# Mutating a minibinder against a bacterial phosphate transport regulator

The target was a bacterial phosphate transport regulator.

Target sequence: MAHSVLRKQIGLKKRIDEFLDQVSEASLLFKQGVSFYIEEKHDQFEEKLKQISTVEHHGDEMRRAIERQLYLKTLIPESRGDVLQLLEQLDTLLDCCKEVLWQFQIELPEVPFKSHDDMQELVSYSVESVEAIVRSARAFFRSSDVSDHLHKVSYWESESDKVTTRMLMDIYRRDDLSLCHKSQLKDLVRQVAQIADRAEDVADRLTIYVIKRML

Starting binder sequence: MSEVDEFLESLEEYRKKAKNSENKEELKKKFLEKMIKALEKKEEDKKDRRRFREIALSFIDILNS

Computed backbone of the complex, before any changes:
């Protein structure tokens, strides 16, 4: 085997790991941003908006660079289409974190004090599901065991569903919020919860790729 | 009967056939191909999709042990 082929394969795996680092970083910045928003730390919240936007841009550039390398060279024995689709789904998940954090800036919602703990809990479950899918993807590209990590994605999404239902029931039973405010909060809560849903979509596809590898 | 229940029945049929067959590796491949087709099928019920994936992952763990 030529040394340049082996070095290219090692370089590709490293680029994929660096891209996955961006997905993980976006979820962390999202969590920190929501916490600062709820705590009314406006300057720190705005800094997280800038940071997550930079991470999203860098992640998109990294993904495009990986795709160009895959398109122009023979680098992975698995289907190139499967790798491209997985990277696109992870990029969509990264972008989702950025978009939801920016929704706080766009709408400037008043999150009732009684909902703060539930919002922070929901955000935490969303972040845990992203971390679990990132670990799943790393394991997949390293040809190591993926199943335990994928199982955790399901767990965190299930916990996210429970908190979402609780939050919405509590919000809609209040007598101190207008219906318009309740509707705004519902949309926001569902946007936060969709992060875990999208992580599960990635888990569905990754499970198929794991099975294909066993054929 | 739900699609998850149908998949569980199919898994049990595979276990019976594989236990008594000299072509165990070919049966494994055929069942994995059925699993891929089932997972590629879009389901509207999020809970069913999750259950289906978890059953598939459990089977993968058994095959790798």
């Amino acid at each position: 085997m030529a040394h340049s082929v082996l070095r290219k394969q090692i370089g590709l795996k490293k680029r994929i790991d660096e891209f996955l680092d961006q997905v993980s970083e976006a979820s962390l910045l999202f969590k920190q941003g929501v916490s600062f928003y709820i705590e009314e730390k406006h300057d720190q919240f705005e800094e997280k908006l800038k940071q997550i936007s930079t991470v999203e841009h860098h992640g998109d550039e990294m993904r495009r660079a990986i795709e160009r390398q895959l398109y122009l060279k023979t680098l992975i024995p698995e289907s190139r289409g499967d790798v491209l689709q997985l990277l696109e789904q992870l990029d969509t998940l990264l972008d989702c974190c950025k978009e939801v954090l920016w929704q706080f800036q766009i709408e400037l919602p008043e999150v009732p004090f009684k909902s703060h703990d539930d919002m922070q809990e929901l955000v935490s479950y969303s972040v845990e599901s992203v971390e679990a899918i990132v670990r799943s993807a790393r394991a997949f590209f390293r040809s190591s065991d993926v199943s335990d990590h994928l199982h955790k994605v399901s767990y965190w999404e299930s916990e996210s569903d429970k908190v979402t239902t609780r939050m919405l029931m509590d919000i809609y039973r209040r007598d101190d919020l207008s219906l318009c405010h309740k509707s705004q909060l519902k949309d926001l809560v569902r946007q936060v919860a969709q992060i875990a849903d999208r992580a599960e979509d990635v888990a569905d596809r990754l499970t198929i790729y794991v099975i294909k590898r066993m054929l | 009967m739900s699609e998850v229940d149908e998949f569980l029945e199919s898994l049990e049929e595979y276990r019976k056939k594989a236990k008594n067959s000299e072509n165990k590796e070919e049966l494994k491949k055929k069942f994995l191909e059925k699993m891929i087709k089932a997972l590629e099928k879009k389901e509207e019920d999020k809970k069913d999709r999750r259950r289906f994936r978890e059953i598939a992952l459990s089977f993968i763990d058994i095959l790798n042990s």

Every structure and binding effect described here was predicted by computation rather than measured.

Design 1. E40F+E54Q changed the binder's Glu40, which lay in helix 2 against target Ile208, and Glu54 in helix 3, which touched target His151 and hydrogen-bonded to Ser154. The design ranked worse than the starting sequence, which remained the baseline. Phe40 still met Ile208, but Gln54 only grazed its partners. The lost hydrogen bond may have cost more than the aromatic ring offered.

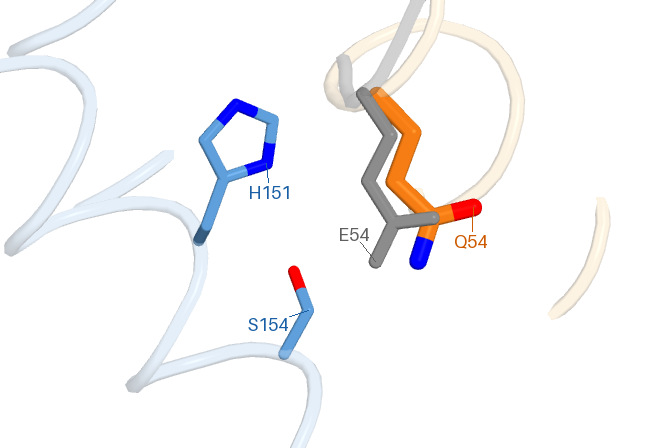
E54Q beside target His151 and Ser154, with the old side chain in gray, the new one in orange and target residues in blue. Here and below, any dashes link polar atoms that lie close in one sampled model; some don't hold up in repeat predictions, and the text doesn't count them.

Design 2. In E33K+R50K+D61E+N64K, the outgoing Glu33 had touched target Leu215, and Arg50 had formed salt bridges with target Glu157, Asp161 and Glu200. Further along helix 3, Asp61 had hydrogen-bonded to target Ser147 near the like-charged Asp145 and Asp148, while Asn64 had brushed target Met214. Predicted affinity increased, making this the baseline. Lys33 kept its contact, Lys50 paired with Glu157, and Glu61 remained near Asp145. New salt bridges joined binder Lys64 to Asp145 and binder Glu43 to target Arg205, suggesting better charge matching overall.

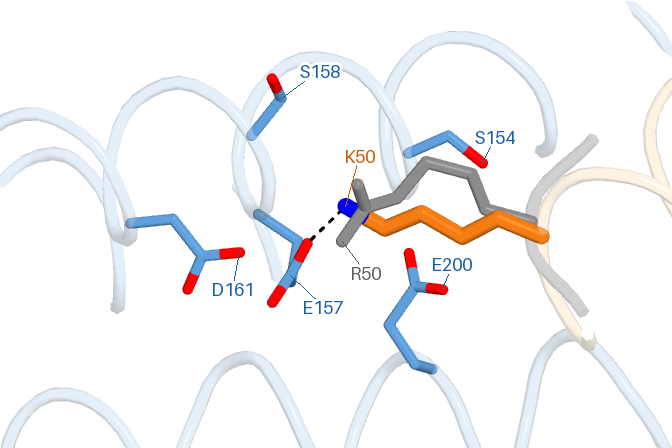
R50K with target Ser154, Glu157, Ser158, Asp161 and Glu200.

Design 3. E43V+R49Y removed two charges: Glu43 in helix 2 had paired with target Arg205, and Arg49 in helix 3 with target Asp201 and Asp204. This was predicted to be severely damaging. Val43 rested against Asp204 and Arg205, and Tyr49 hydrogen-bonded to target Glu200, but these neutral contacts apparently could not replace the salt bridges.

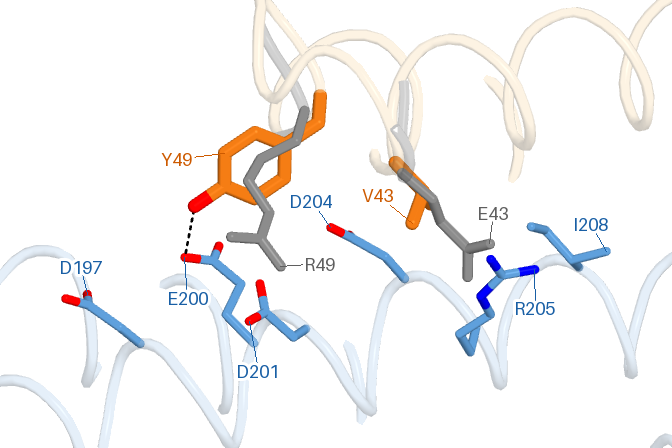
E43V+R49Y with target Glu200, Asp201, Asp204, Arg205 and Ile208.

Design 4. L39I+K50M altered Leu39, a helix 2 contact for target Ile208, and Lys50, the partner of target Glu157. The result ranked far worse. Although Ile39 also reached target Asp204 and Thr207, Met50 touched only target Ser154, and binder Glu43 and Lys46 each lost a salt bridge. The added packing probably did not repay the loss of charge pairing.

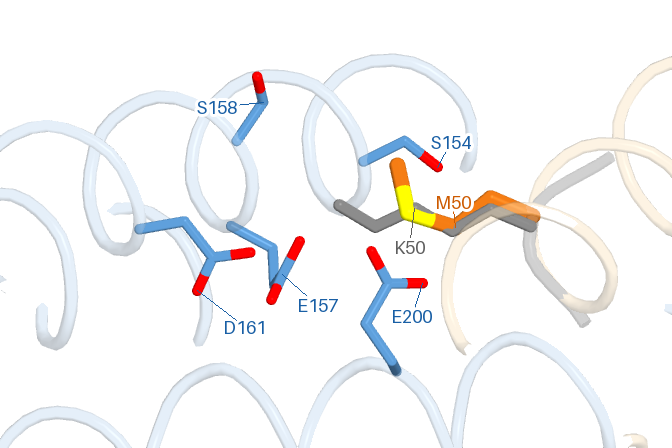
K50M with target Ser154, Glu157, Asp161 and Glu200.

Design 5. I36T+E43G+A56M+L63Y spanned helices 2 and 3. Ile36 had nestled against target Ile211 and Lys212, Glu43 had paired with target Arg205, Ala56 had skimmed target Thr207 and Ile211, and Leu63 had met target Met214. The design was predicted to bind far worse. It could not be placed reliably on the target, so no new contacts could explain the drop, although glycine generally destabilizes helices.

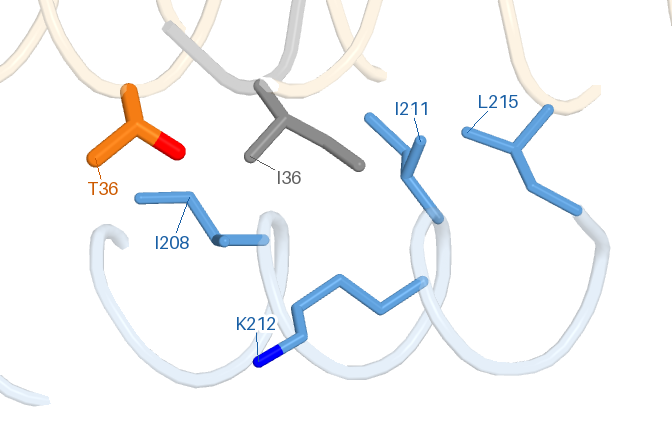
I36T with target Ile208, Ile211, Lys212 and Leu215.

Design 6. I36E+K50Y+L57K+I60M revisited binder Ile36 and Lys50, the partners of target Ile211 and Glu157. It also changed Leu57, which touched target Ser147, Leu150 and His151, and Ile60, which touched target Ile211 and Met214. Predicted affinity decreased. The binder shifted, with Glu36 pairing with target Arg205 and Met60 additionally reaching target Val210, while Tyr50 and Lys57 found no lasting partners. Placing charges at two hydrophobic contacts may have encouraged the move.

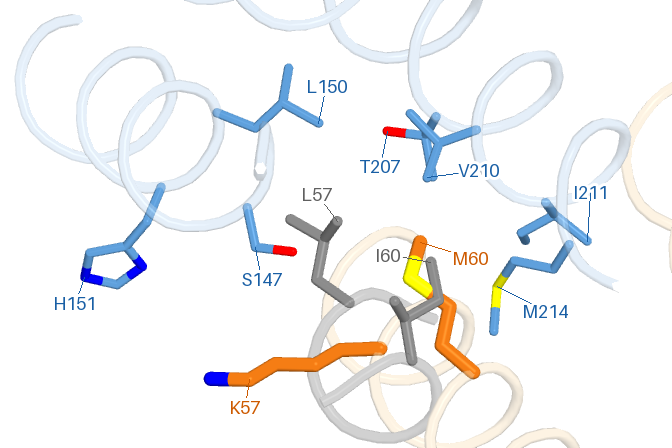
L57K+I60M with target Ser147, Leu150, His151, Val210, Ile211 and Met214.

Design 7. L11R+K29P replaced Leu11 in helix 1, which had no consistent target contact, and Lys29 in helix 2, which leaned on target Leu215. The pair ranked better and joined the baseline. Arg11 stayed off the target, and Pro29 hardly reached Leu215. Elsewhere, binder Arg49 gained a salt bridge to target Asp197, and binder Arg53 a hydrogen bond to the backbone of target Glu200. The benefit may have been indirect, perhaps through proline adjusting the helix.

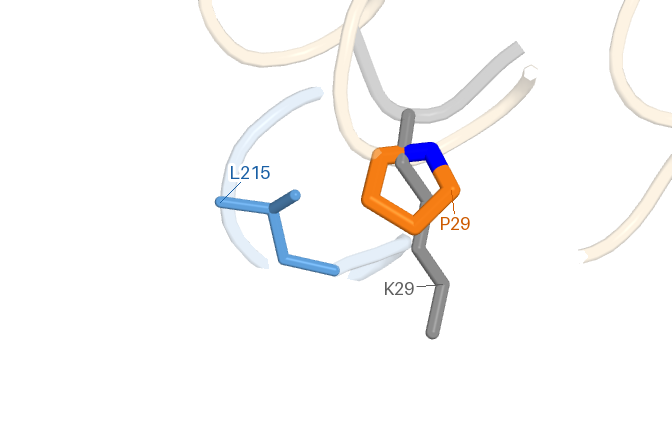
K29P beside target Leu215.

Design 8. L32Y+D48G changed Leu32 in helix 2, which sat against target Ile211, Met214 and Leu215, and Asp48, a loop residue with no regular target partner. Predicted affinity decreased sharply. Tyr32 retained only Leu215, suggesting that its large, flat ring fitted this hydrophobic patch poorly. Gly48 may also have loosened the binder's loop.

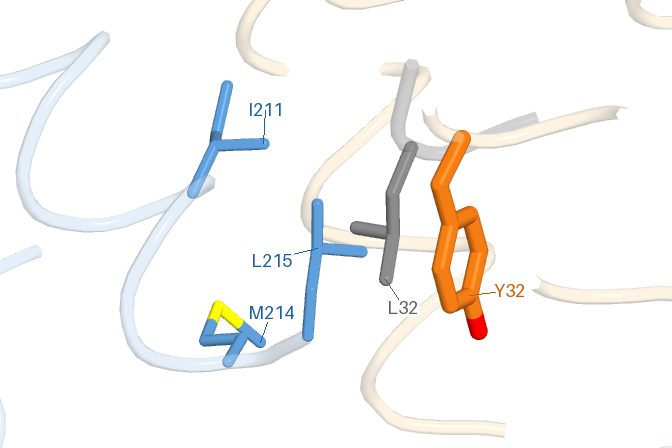
L32Y with target Ile211, Met214 and Leu215.

Design 9. L32Q+K64R exchanged the same leucine on the hydrophobic patch, along with the lysine paired to target Asp145. The design ranked far below the baseline. Arg64 preserved the salt bridge, while Gln32 kept leucine's neighbors and hydrogen-bonded to the backbone of target Met214. Contacts alone did not explain the result, but stripping water from a polar amide to set it among nonpolar side chains could have been costly.

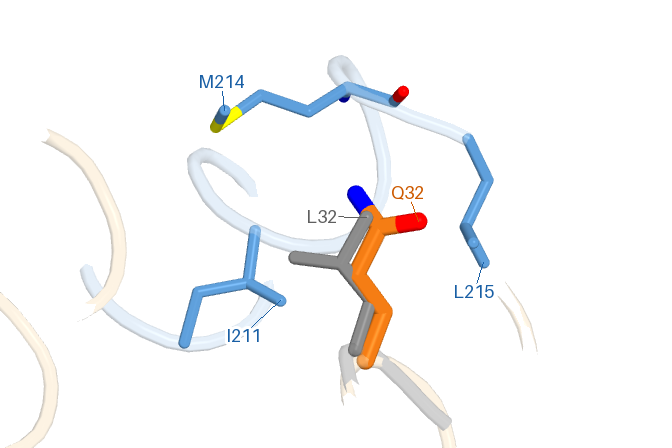
L32Q with target Ile211, Met214 and Leu215.

Design 10. E43K+D45G+I55V+F59I reversed the charge facing target Arg205 and changed three binder residues without persistent target contacts: Asp45 in the loop, and Ile55 and Phe59 in helix 3. The combination was predicted to be highly damaging. Ile59 reached target Ile211, but Lys43 lost the salt bridge and merely grazed target Ile208. Repulsion from Arg205 was a plausible cause, as was a disturbance of the binder's own fold.

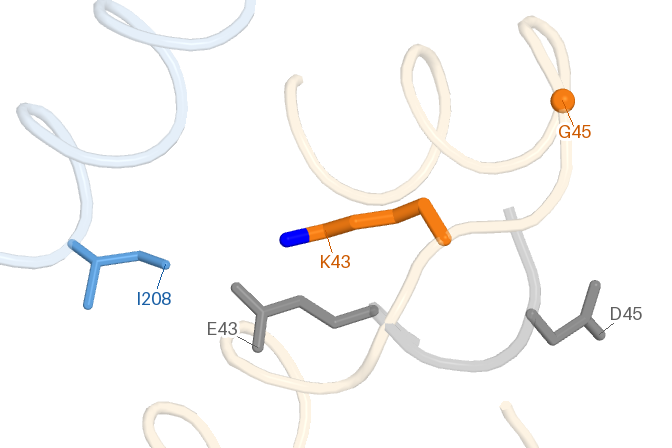
E43K+D45G with target Ile208, the old binder overlaid on the new pose.

Design 11. L32D+E43Y put an acid in place of the leucine on target Ile211, Met214 and Leu215, and an aromatic ring in place of the glutamate paired with target Arg205. The design was predicted to bind much worse, and no dependable binding arrangement emerged. A charge probably suited the hydrophobic patch poorly, and tyrosine could not supply a salt bridge.

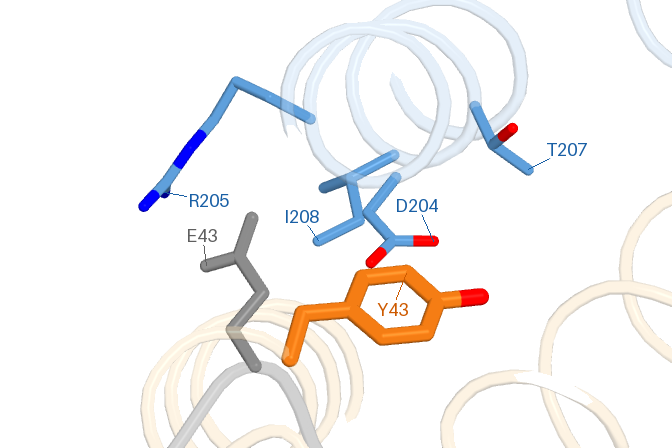
E43Y with target Asp204, Arg205, Thr207 and Ile208.

Design 12. L32K+I36M+L39V+K50Q changed three helix 2 residues that together covered target Ile208, Ile211, Lys212, Met214 and Leu215, plus the lysine paired with target Glu157. It ranked far worse. Its position on the target was uncertain, so disrupted hydrophobic packing and a missing charge pair were only possible explanations.

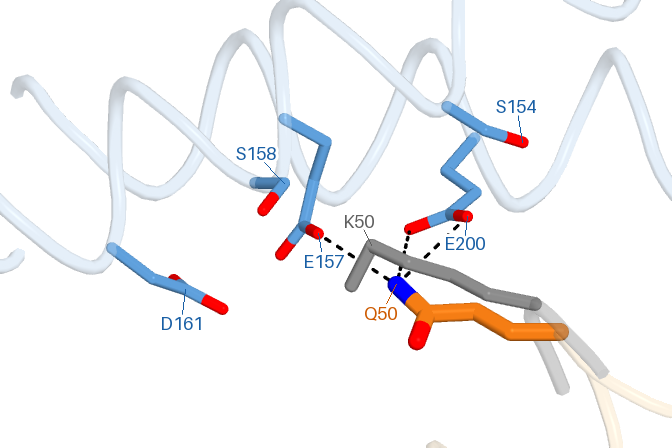
K50Q with target Ser154, Glu157, Asp161 and Glu200.

Design 13. N23D+L63I altered Asn23 in helix 2, which made no sustained target contact, and Leu63 in helix 3, which by now only brushed target Met214. The mutations were predicted to be advantageous and entered the baseline. Ile63 settled against Met214, perhaps because its branching suited that surface. Asp23 remained off the interface, though it might have contributed through the binder's fold.

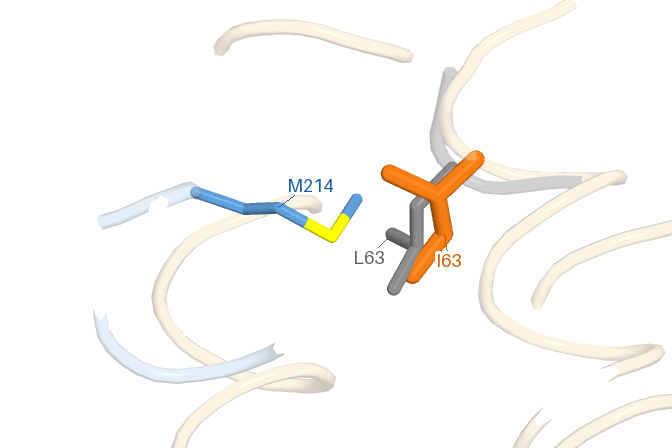
L63I beside target Met214.

Design 14. L39W+E43Y+R49N+K64G enlarged the residue on target Ile208 and removed three charges. Glu43 had paired with target Arg205, Arg49 with target Asp197, Asp201 and Asp204, and Lys64 with target Asp145. Predicted affinity fell steeply. Trp39 and Asn49 hydrogen-bonded to Asp204, and Tyr43 to Arg205, while Gly64 scarcely reached the target. Hydrogen bonds seemed poor substitutes for salt bridges on this charged surface.

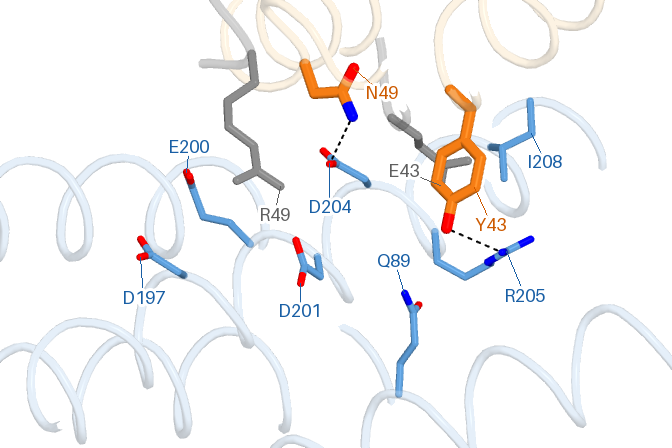
E43Y+R49N with target Asp197, Glu200, Asp201, Asp204 and Arg205.

Design 15. K50Q+E54A replaced Lys50, which lay against target Ser154 and Ser158 and paired with Glu157, and Glu54, which lightly touched target His151. This design ranked worse than the baseline. Ala54 kept the faint contact, Gln50 offered Glu157 only a hydrogen bond, and binder Lys46 switched from target Asp201 to Glu157. Binder Glu43 also lost its salt bridge, so weaker charge pairing was again a likely cause.

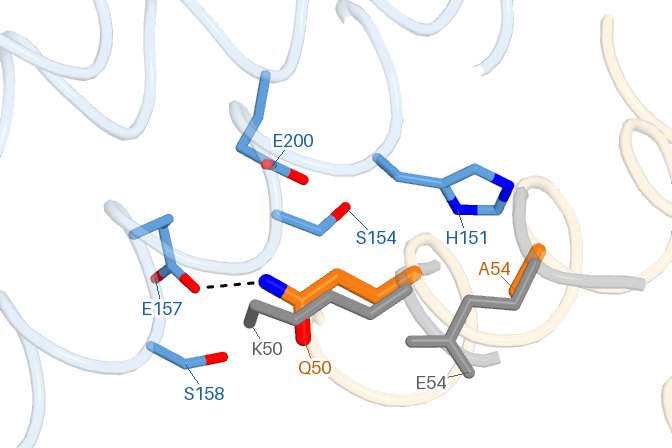
K50Q+E54A with target His151, Ser154, Glu157 and Ser158.

Design 13 was the best overall. Carrying L11R+N23D+K29P+E33K+R50K+D61E+L63I+N64K, it ranked far better than the start, and its interface was predicted with confidence.

Final binder sequence: MSEVDEFLESREEYRKKAKNSEDKEELKPKFLKKMIKALEKKEEDKKDRKRFREIALSFIEIIKS

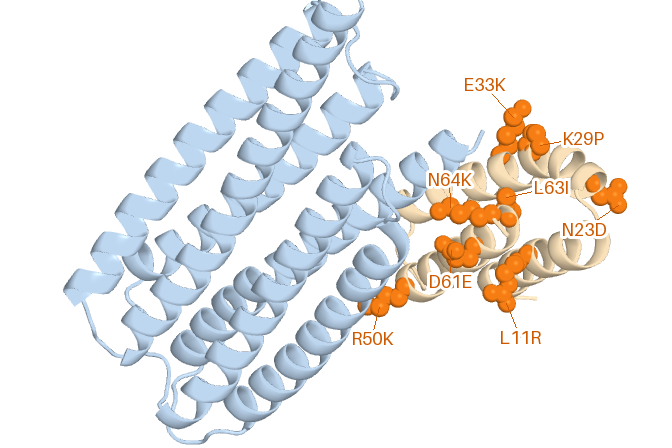
The whole final complex, with the target in pale blue, the binder in pale orange and side chains that differ from the start as orange spheres.

The predictions favored a binder that combined hydrophobic packing with matched charges, although mutations always came in groups, so each position's preference remained an inference. Nonpolar, nonaromatic side chains at binder Leu32, Met35, Ile36, Leu39, Ile60 and Ile63 covered the target's Ile208, Ile211, Met214 and Leu215, while binder Leu57 met target Leu150 and His151. Positive side chains at binder Lys46, Arg49, Lys50 and Arg53 faced the target's Glu157, Asp197, Glu200, Asp201 and Asp204. An acid at binder position 43 matched target Arg205, and a lysine at 64 matched target Asp145.

The predictions argued against polar, charged or aromatic replacements for binder Leu32, against charges at the hydrophobic positions 36 and 57, and against giving up the charges at 43, 49 and 50, even in exchange for new packing or hydrogen bonds.